Scientist: A tryptophan sits on a helix in this site on the DUF2203 domain-containing protein from Myxococcota. Here are the sequences, with the antibody numbered sequentially along each chain.

Target: MASRYFTLEQAQALLPRVRKLMGQALQLHGHLRTAIARLGDAGHDIDWPLLRGEQELDEFDDEPAAQALAKARMIYLALREVVALIEGLGVEVKGVMEGLVDFRSWCDGEQEVVLCYKLGEPEIRFFHGLNDGFAGRRSVKGHEFTTERTSPTDTSQLEPMLTSE

Starting Fv: VH: QVQLVQSGAEVKKPGASVKVSCKASGYTLGLYFINWVRQAPGQGLEWMGEIFEVRGKTYYDEKFQGRVTMTRDTSISTAYMELSRLRSDDTAVYYCARSDLLDDRMKLYWGQGTTVTVSS VL: DIQMTQSPSFLSASVGDRVTITCRASQSISSYLAWYQQKPEKAPKRLIYKASNLDSGVPSRFSGSGSGTEFTLTISSLQPEDFATYYCQQYYARPYTFGQGTKLEIK

Here is the predicted structure of the unmutated complex.
């Protein structure tokens, strides 16, 4: 599956939508945690097949356990849907709990990077290499971010592109 | 970059126990598991078990049942793996890895590994 | 337990070659399979998740395919940094078992 690449301006333009969806995802994450805790209090382990609907509770289980599972499944599916909507914009969700999203880009025509955003920040101000983490963030100032890389065979002819900043 | 920091190398005698720690930086409780995977010298990867951070529920491979205990301290974002009644064939590098419950992604962050040597 | 069998166990290839590694599950695991690369004395690095999705920071020359019981990792044009050991892991059901590994050697 091909990744979408962004200029800084394109990524900034998506932020209102991304903020809304990430806020919804974070809320659903909290609700799911509560639902999972209630299912555990009813004596049932959280399990991947159980949440996916690939395994069912024993039919002798009490009604509160069945209700807790049904609620957890609904919240889980809703959370997956919201994350899918974010990713449908070409945005990578790095952590719902952390509020972290990434926008793939090319820094100065050569380096594949991500423009990174954490929920609560006023705008995208930082980027990092694909193998760096949030702690390795660098300022976007002084750099150009493009949707395509410069050809490697022509890098000796690359002319700097000035941003209007 | 490494997001999980494990405790240092250990040398133990047969019959002893070892407790390896795995500290996650910058993040607290989430819907994720801490997995423990080991690799004996020259061998492949072996999944040992996992702990669900939110409730502390553990799931162990049958091979280690009765000898392994996985715990966590959510106040310091640290998971622990303790292996008891050590044998020479428990000599391995022990890794922690964090996985996300959000289904298809199963995003993984690996610790740097902890070498445990069991020798008489 | 779900057994994961990789083939080949060893593979010798040249830079620029197309390389294919296969992984077979003893029962259906749907698409819940990951591929890892490991270099000596390093932690494994995930390349592919859910059979075909390229992980962040992984070059596009890596690709994965398959579902059910048969899975393939392909490197379309081998680079010097790709010489490593490759593992598949199913995460469909506990225990989350690994294949035995495929060591990819130069030439």
């Amino acid at each position: 599956m091909a990744s979408r690449y962004f200029t800084l301006e394109q990524a900034q333009a998506l932020l209102p939508r991304v903020r809304k969806l990430m806020g919804q995802a974070l809320q659903l994450h909290g609700h799911l945690r509560t639902a999972i805790a209630r299912l555990g209090d009813a004596g049932h382990d959280i399990d991947w097949p159980l949440l996916r609907g690939e395994q069912e509770l024993d039919e002798f289980d009490d009604e509160p356990a069945a209700q807790a599972l049904a609620k957890a499944r609904m919240i889980y599916l809703a959370l997956r849907e919201v994350v899918a909507l974010i990713e449908g914009l070409g945005v990578e969700v790095k952590g719902v709990m952390e509020g972290l999203v990434d926008f793939r880009s090319w820094c100065d025509g050569e380096q594949e990077v991500v423009l990174c955003y954490k929920l609560g920040e006023p705008e995208i101000r930082f980027f990092h290499g694909l193998n760096d983490g949030f702690a390795g963030r660098r300022s976007v100032k002084g750099h150009e971010f493009t949707t395509e890389r410069t050809s490697p065979t022509d890098t000796s002819q690359l002319e700097p592109m000035l941003t209007s900043e | 970059q490494v997001q999980l920091v494990q405790s240092g190398a250990e040398v133990k005698k047969p019959g002893a126990s070892v407790k390896v720690s795995c500290k996650a930086s910058g993040y607290t409780l989430g819907l994720y598991f801490i997995n423990w995977v080991r690799q004996a010298p020259g061998q492949g990867l072996e999944w040992m078990g996992e702990i669900f951070e939110v409730r502390g529920k553990t799931y162990y491979d049958e091979k280690f049942q009765g000898r392994v205990t996985m715990t966590r301290d959510t106040s310091i974002s640290t998971a622990y793996m303790e292996l008891s009644r050590l044998r020479s064939d428990d000599t391995a590098v022990y890794y922690c890895a964090r996985s996300d419950l959000l289904d298809d992604r199963m995003k993984l962050y690996w610790g740097q590994g902890t070498t445990v040597t069991v020798s008489s | 337990d779900i057994q994961m069998t990789q083939s080949p166990s060893f593979l010798s290839a040249s830079v620029g070659d197309r390389v294919t590694i296969t992984c077979r599950a003893s029962q259906s695991i749907s698409s819940y399979l990951a591929w890892y690369q490991q270099k000596p004395e390093k932690a494994p690095k995930r390349l592919i998740y859910k059979a075909s999705n390229l992980d962040s920071g992984v070059p596009s020359r890596f690709s994965g395919s398959g579902s059910g019981t048969e899975f393939t990792l392909t490197i379309s044009s081998l680079q010097p940094e790709d010489f490593a050991t490759y593992y598949c892991q199913q995460y469909y059901a506990r225990p989350y078992t690994f294949g035995q590994g495929t060591k990819l050697e130069i030439k």

How do they meet?

Colleague: Every structure and binding effect here is a computed prediction, not a measurement. That tryptophan, target W48, lies against heavy-chain L101, while heavy-chain L31 rests on the target helix carrying L32 and I36. Salt bridges include heavy-chain R55 with target D41 and light-chain R94 with target D47.

Scientist: What does heavy-chain D103S/light-chain Y91F do?

Colleague: It ranks about level, so the start remains the parent, the design we compare against. In CDR-H3, serine gives up aspartate's packing on target R80. In CDR-L3, phenylalanine only grazes target W48, as tyrosine does. The pose shifts, trading a salt bridge to target E98 for one to R33, so gains and losses may cancel.

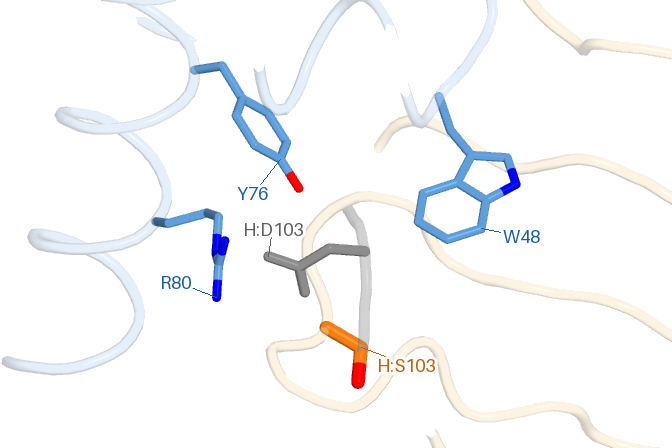
Heavy-chain D103S near target W48, Y76 and R80, with the old side chain gray, the new orange and target residues blue. Dashes in these pictures mark polar contacts in a single prediction; some don't hold up in repeat predictions, and the text doesn't count them.

Scientist: And heavy-chain K57S/L101I?

Colleague: Computed binding goes up, and this mutant becomes the parent. Serine in CDR-H2 keeps lysine's contact with target D45, while isoleucine holds target L51 but loses W48. In the shifted pose, light-chain Y91's backbone hydrogen-bonds to target R52, and light-chain K50 no longer sits near target R80. Less repulsion may help, but neither mutation can be credited alone.

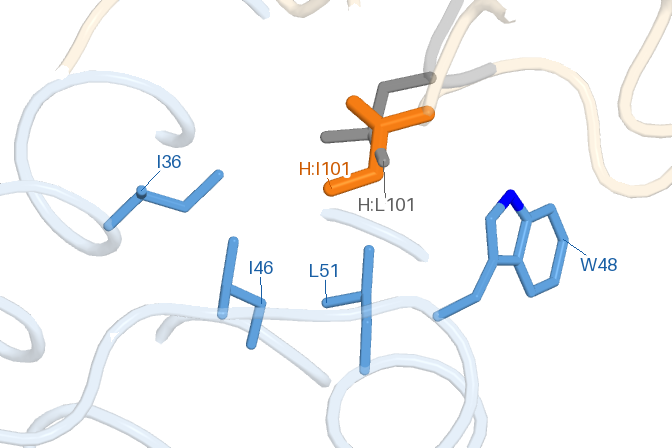
Heavy-chain L101I with target I36, I46, W48 and L51.

Scientist: What about heavy-chain T28H/L29Y, in CDR-H1?

Colleague: That ranks worse. Both original residues only brush the target. Histidine stays marginal and tyrosine reaches target K94, but packing elsewhere on target I36, W48 and R80 disappears, which probably outweighs the gain.

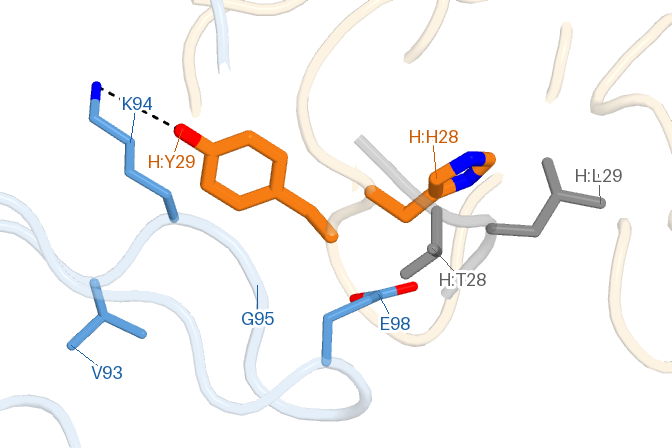
Heavy-chain T28H/L29Y near target K94 and E98, with the old binder laid onto the new pose.

Scientist: How does heavy-chain I101W/light-chain Y91W fare?

Colleague: Computed binding goes down. The heavy-chain tryptophan extends beyond target L51 to L32, I36, W48 and Y76, but the light-chain one loses the backbone hydrogen bond to target R52. The pose shifts, returning light-chain K50 to the like-charged target R80. Broader contact at one position need not improve the whole interface.

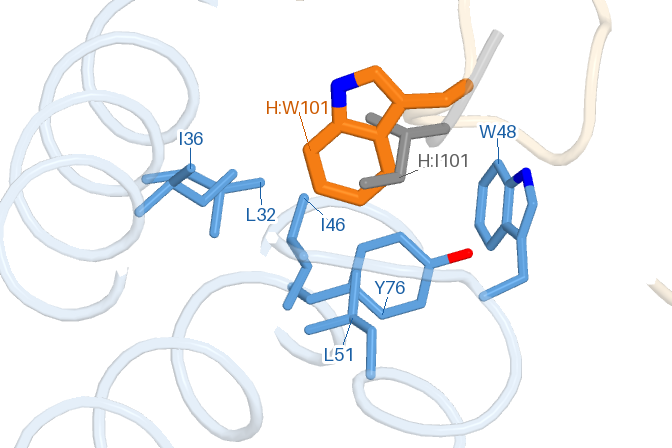
Heavy-chain I101W among target L32, I36, W48, L51 and Y76.

Scientist: What happens with heavy-chain R55Q/light-chain Y32V?

Colleague: It ranks far worse. In CDR-H2, neutral glutamine hydrogen-bonds to the backbone of target I36 but cannot replace arginine's salt bridges to target D41 and D45. In CDR-L1, valine loses tyrosine's packing on target R52 and its hydrogen bond to E54. Either loss could matter.

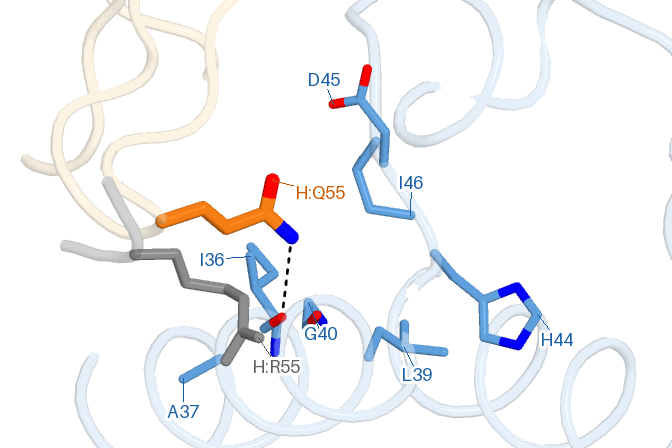
Heavy-chain R55Q beside target I36, G40 and D45.

Scientist: And heavy-chain L31I/light-chain S56R?

Colleague: This mutant ranks below the parent. Isoleucine, branching nearer the backbone, keeps target H29, L32 and R33 but misses I36. In CDR-L2, where serine hardly reaches the target, arginine pairs with target E92 yet approaches K94 and R104, whose positive charges may offset that bridge.

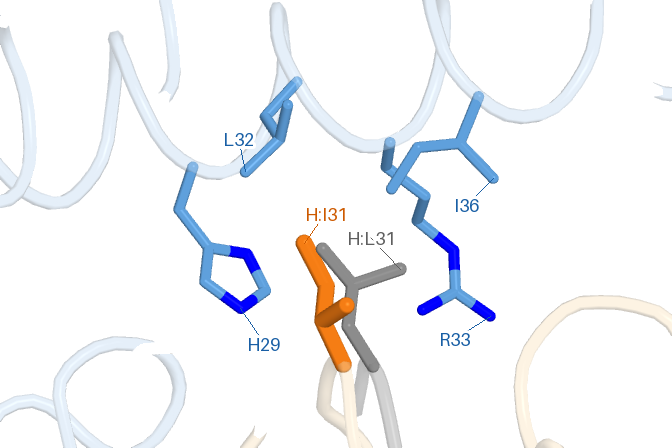
Heavy-chain L31I with target H29, L32, R33 and I36.

Scientist: What comes of heavy-chain V54Q/D100I?

Colleague: Computed binding is essentially unchanged, and the parent stays. Glutamine in CDR-H2 keeps valine's packing on target R33, hydrogen-bonds to its backbone and adds A37. Isoleucine in CDR-H3 loses only a glancing contact with target W48. Packing lost elsewhere, on target W48, E54 and R80, may balance the gains.

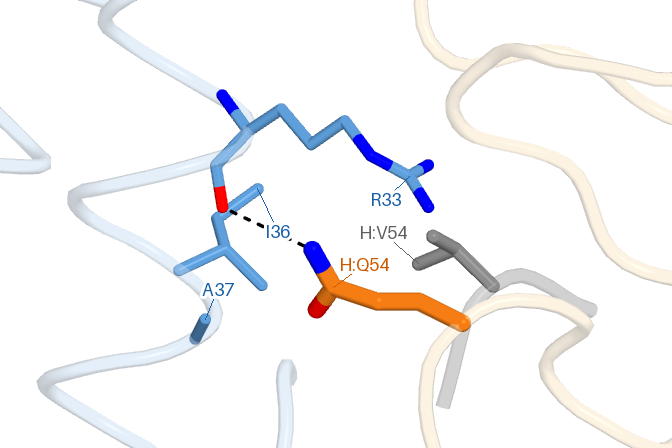
Heavy-chain V54Q beside target R33, I36 and A37.

Scientist: How about heavy-chain T28L/light-chain Y91Q?

Colleague: It ranks worse. Leucine, like threonine, scarcely meets target E98. Glutamine loses the backbone hydrogen bond to target R52, and heavy-chain D104 comes off target W48, apparently with nothing to compensate.

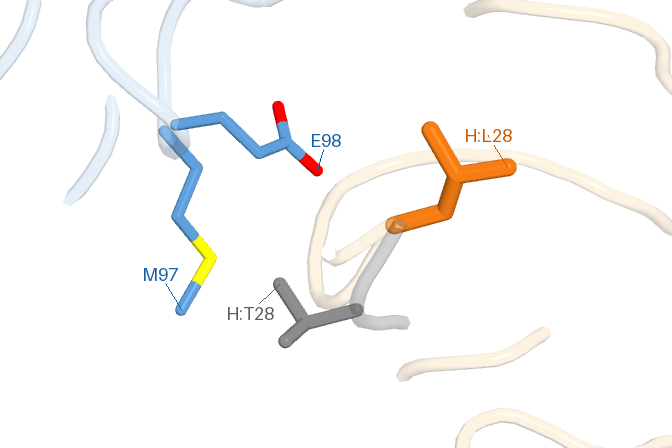
Heavy-chain T28L near target M97 and E98.

Scientist: And heavy-chain R55N/light-chain A93W?

Colleague: Computed binding drops steeply. No reliable pose emerges, so the new contacts are unknown. Asparagine lacks the charge that pairs arginine with target D41 and D45. Tryptophan might also crowd target P49, R52 and Q55, which the CDR-L3 alanine just skims.

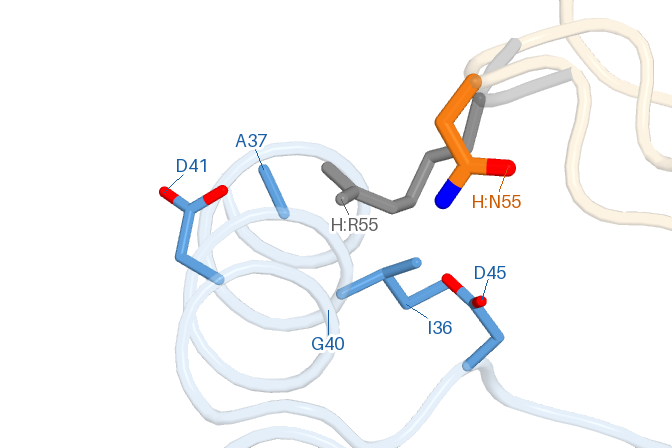
Heavy-chain R55N near target G40, D41 and D45, with the mutant laid onto the parent's pose.

Scientist: What does heavy-chain L102D/light-chain R94L give?

Colleague: A far worse ranking, again without a trustworthy pose. In the parent, the CDR-H3 leucine rests on target L79 and the CDR-L3 arginine pairs with target D47. Putting charge on a hydrophobic patch and removing it from a salt bridge could both be costly.

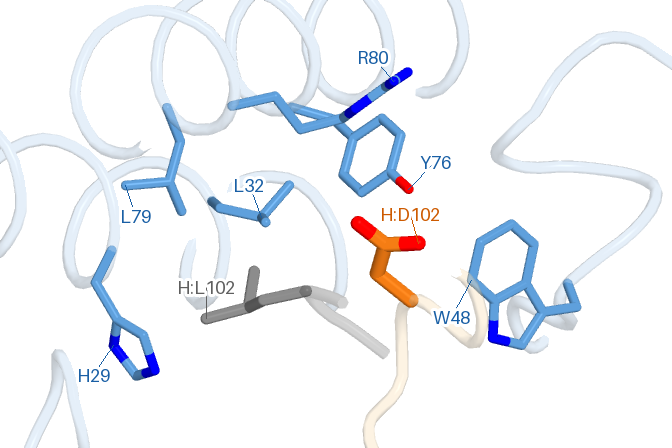
Heavy-chain L102D near target L32, Y76 and L79, with the mutant laid onto the parent's pose.

Scientist: What about heavy-chain I101L/light-chain Y91F?

Colleague: It ranks better, and both mutations carry forward. The restored leucine touches target D47 and W48 as well as L51, which suggests a closer fit. Phenylalanine loses the backbone hydrogen bond to target R52 and only grazes W48 and P49, so that bond appears dispensable. The separate contributions are unresolved.

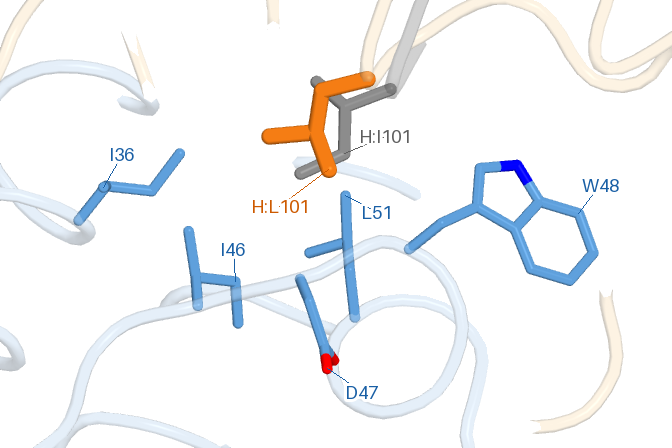
Heavy-chain I101L with target D47, W48 and L51.

Scientist: And heavy-chain V54F/light-chain Y96H?

Colleague: Computed binding rises, making this the parent. Where valine meets only target R33, phenylalanine also covers I36 and A37, a nonpolar surface that plausibly suits a ring. Histidine in CDR-L3 gives up tyrosine's packing on target P49. Meanwhile heavy-chain D104 gains a salt bridge to target R52 and a hydrogen bond to Y76, so the benefit may be spread across loops.

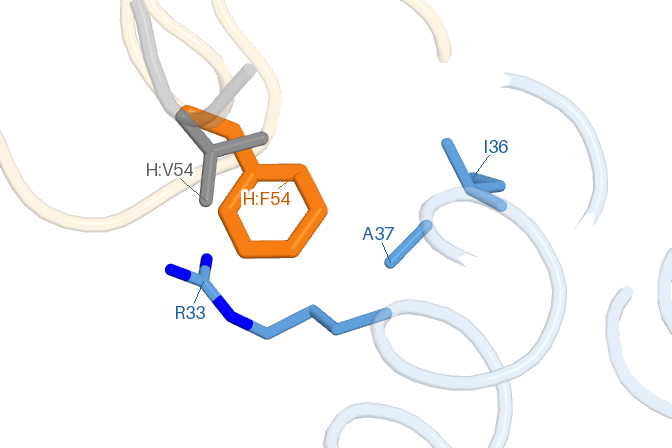
Heavy-chain V54F beside target R33, I36 and A37.

Scientist: How does heavy-chain R55V/light-chain F91L compare?

Colleague: It ranks far worse, and its placement is too uncertain to read. Valine cannot reproduce arginine's salt bridge to target D41 or its hydrogen bond to the backbone of A37. Leucine replaces a ring that now leans on target W48, which may add to the loss.

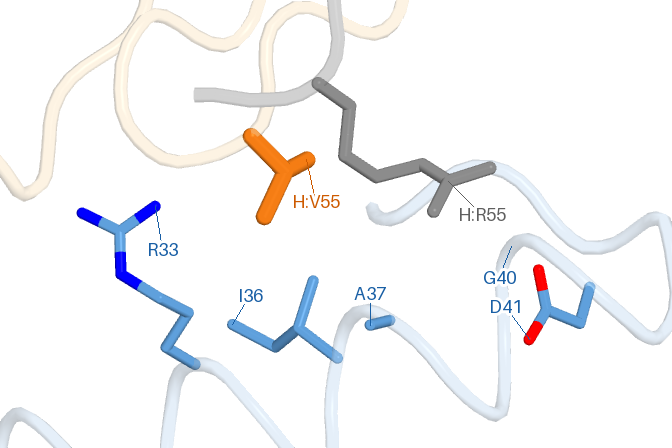
Heavy-chain R55V near target A37, G40 and D41, with the mutant laid onto the parent's pose.

Scientist: And heavy-chain R55F/M106G?

Colleague: Computed binding falls sharply. The antibody docks differently, with phenylalanine on target L77, A78 and E81 instead of arginine's patch around D41. Glycine in CDR-H3 loses methionine's contact with target W48. The original side chains may help fix the orientation.

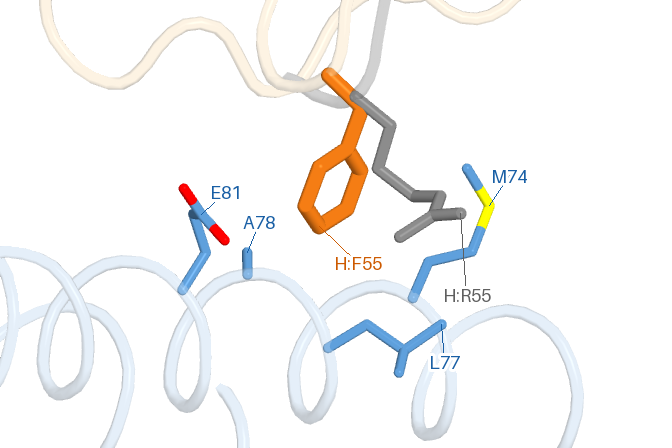
Heavy-chain R55F near target L77, A78 and E81, with the old binder laid onto the new pose.

Scientist: What happens with heavy-chain F54R/L102P?

Colleague: The mutant ranks far worse. Arginine abandons the ring's packing and merely brushes target A37, perhaps repelled by R33. Proline keeps target L32 but swaps Y76 for H29 and I36, and may constrain CDR-H3. The pose shifts, and CDR-H1 loses contacts with target K94, E98 and L100.

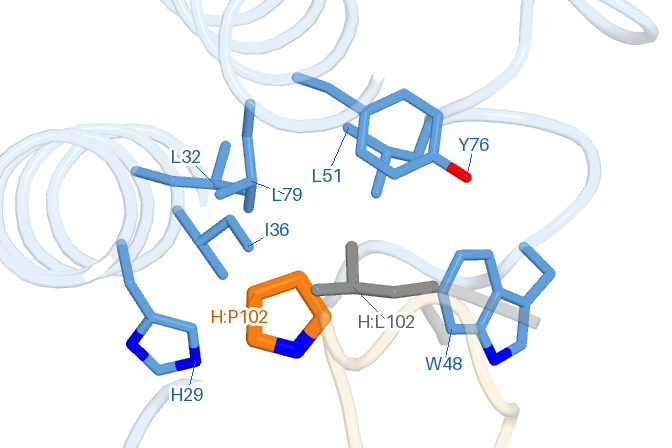
Heavy-chain L102P among target H29, L32, I36 and Y76.

Scientist: Which design ranks best overall?

Colleague: The one with heavy-chain V54F/K57S and light-chain Y91F/Y96H, with heavy-chain L101 as at the start. It ranks far better than the starting design, and its interface is predicted with confidence.

Its sequence: VH: QVQLVQSGAEVKKPGASVKVSCKASGYTLGLYFINWVRQAPGQGLEWMGEIFEFRGSTYYDEKFQGRVTMTRDTSISTAYMELSRLRSDDTAVYYCARSDLLDDRMKLYWGQGTTVTVSS VL: DIQMTQSPSFLSASVGDRVTITCRASQSISSYLAWYQQKPEKAPKRLIYKASNLDSGVPSRFSGSGSGTEFTLTISSLQPEDFATYYCQQFYARPHTFGQGTKLEIK

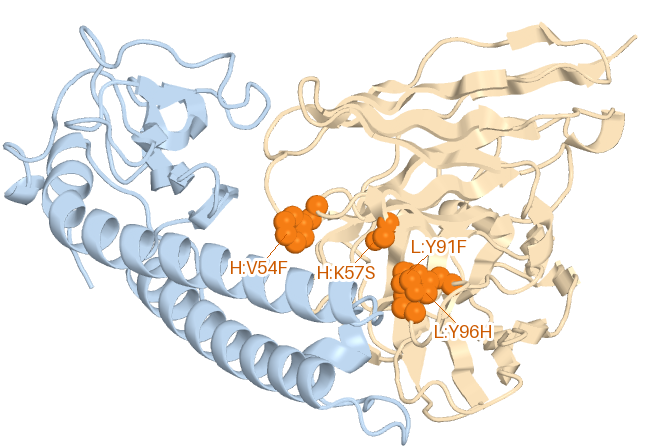
The whole final complex, with the target pale blue, the binder pale orange and side chains that differ from the start as orange spheres.

Scientist: So what does this target want from a binder?

Colleague: The predictions favor hydrophobic packing bordered by matched charges. Heavy-chain L31, F52 and F54 cover target I36, heavy-chain L101 meets target I46 and L51, and heavy-chain L102 meets target L32 and Y76. Target W48 is held by CDR-H3 backbone hydrogen bonds, heavy-chain M106, and the aromatic light-chain Y32 and F91.

Among polar contacts, they favor heavy-chain R55 facing target D41, since every mutant replacing it ranks far worse. The best design also pairs acidic heavy-chain D104 with target R52, and light-chain R94 with the backbone of target I46.

Because the mutations come in pairs, single-position lessons remain inferences. Still, the predictions argue against neutral residues at heavy-chain 55, arginine at heavy-chain 54, aspartate or proline at heavy-chain 102, shrinking light-chain Y32, and adding bulk that displaces neighboring contacts.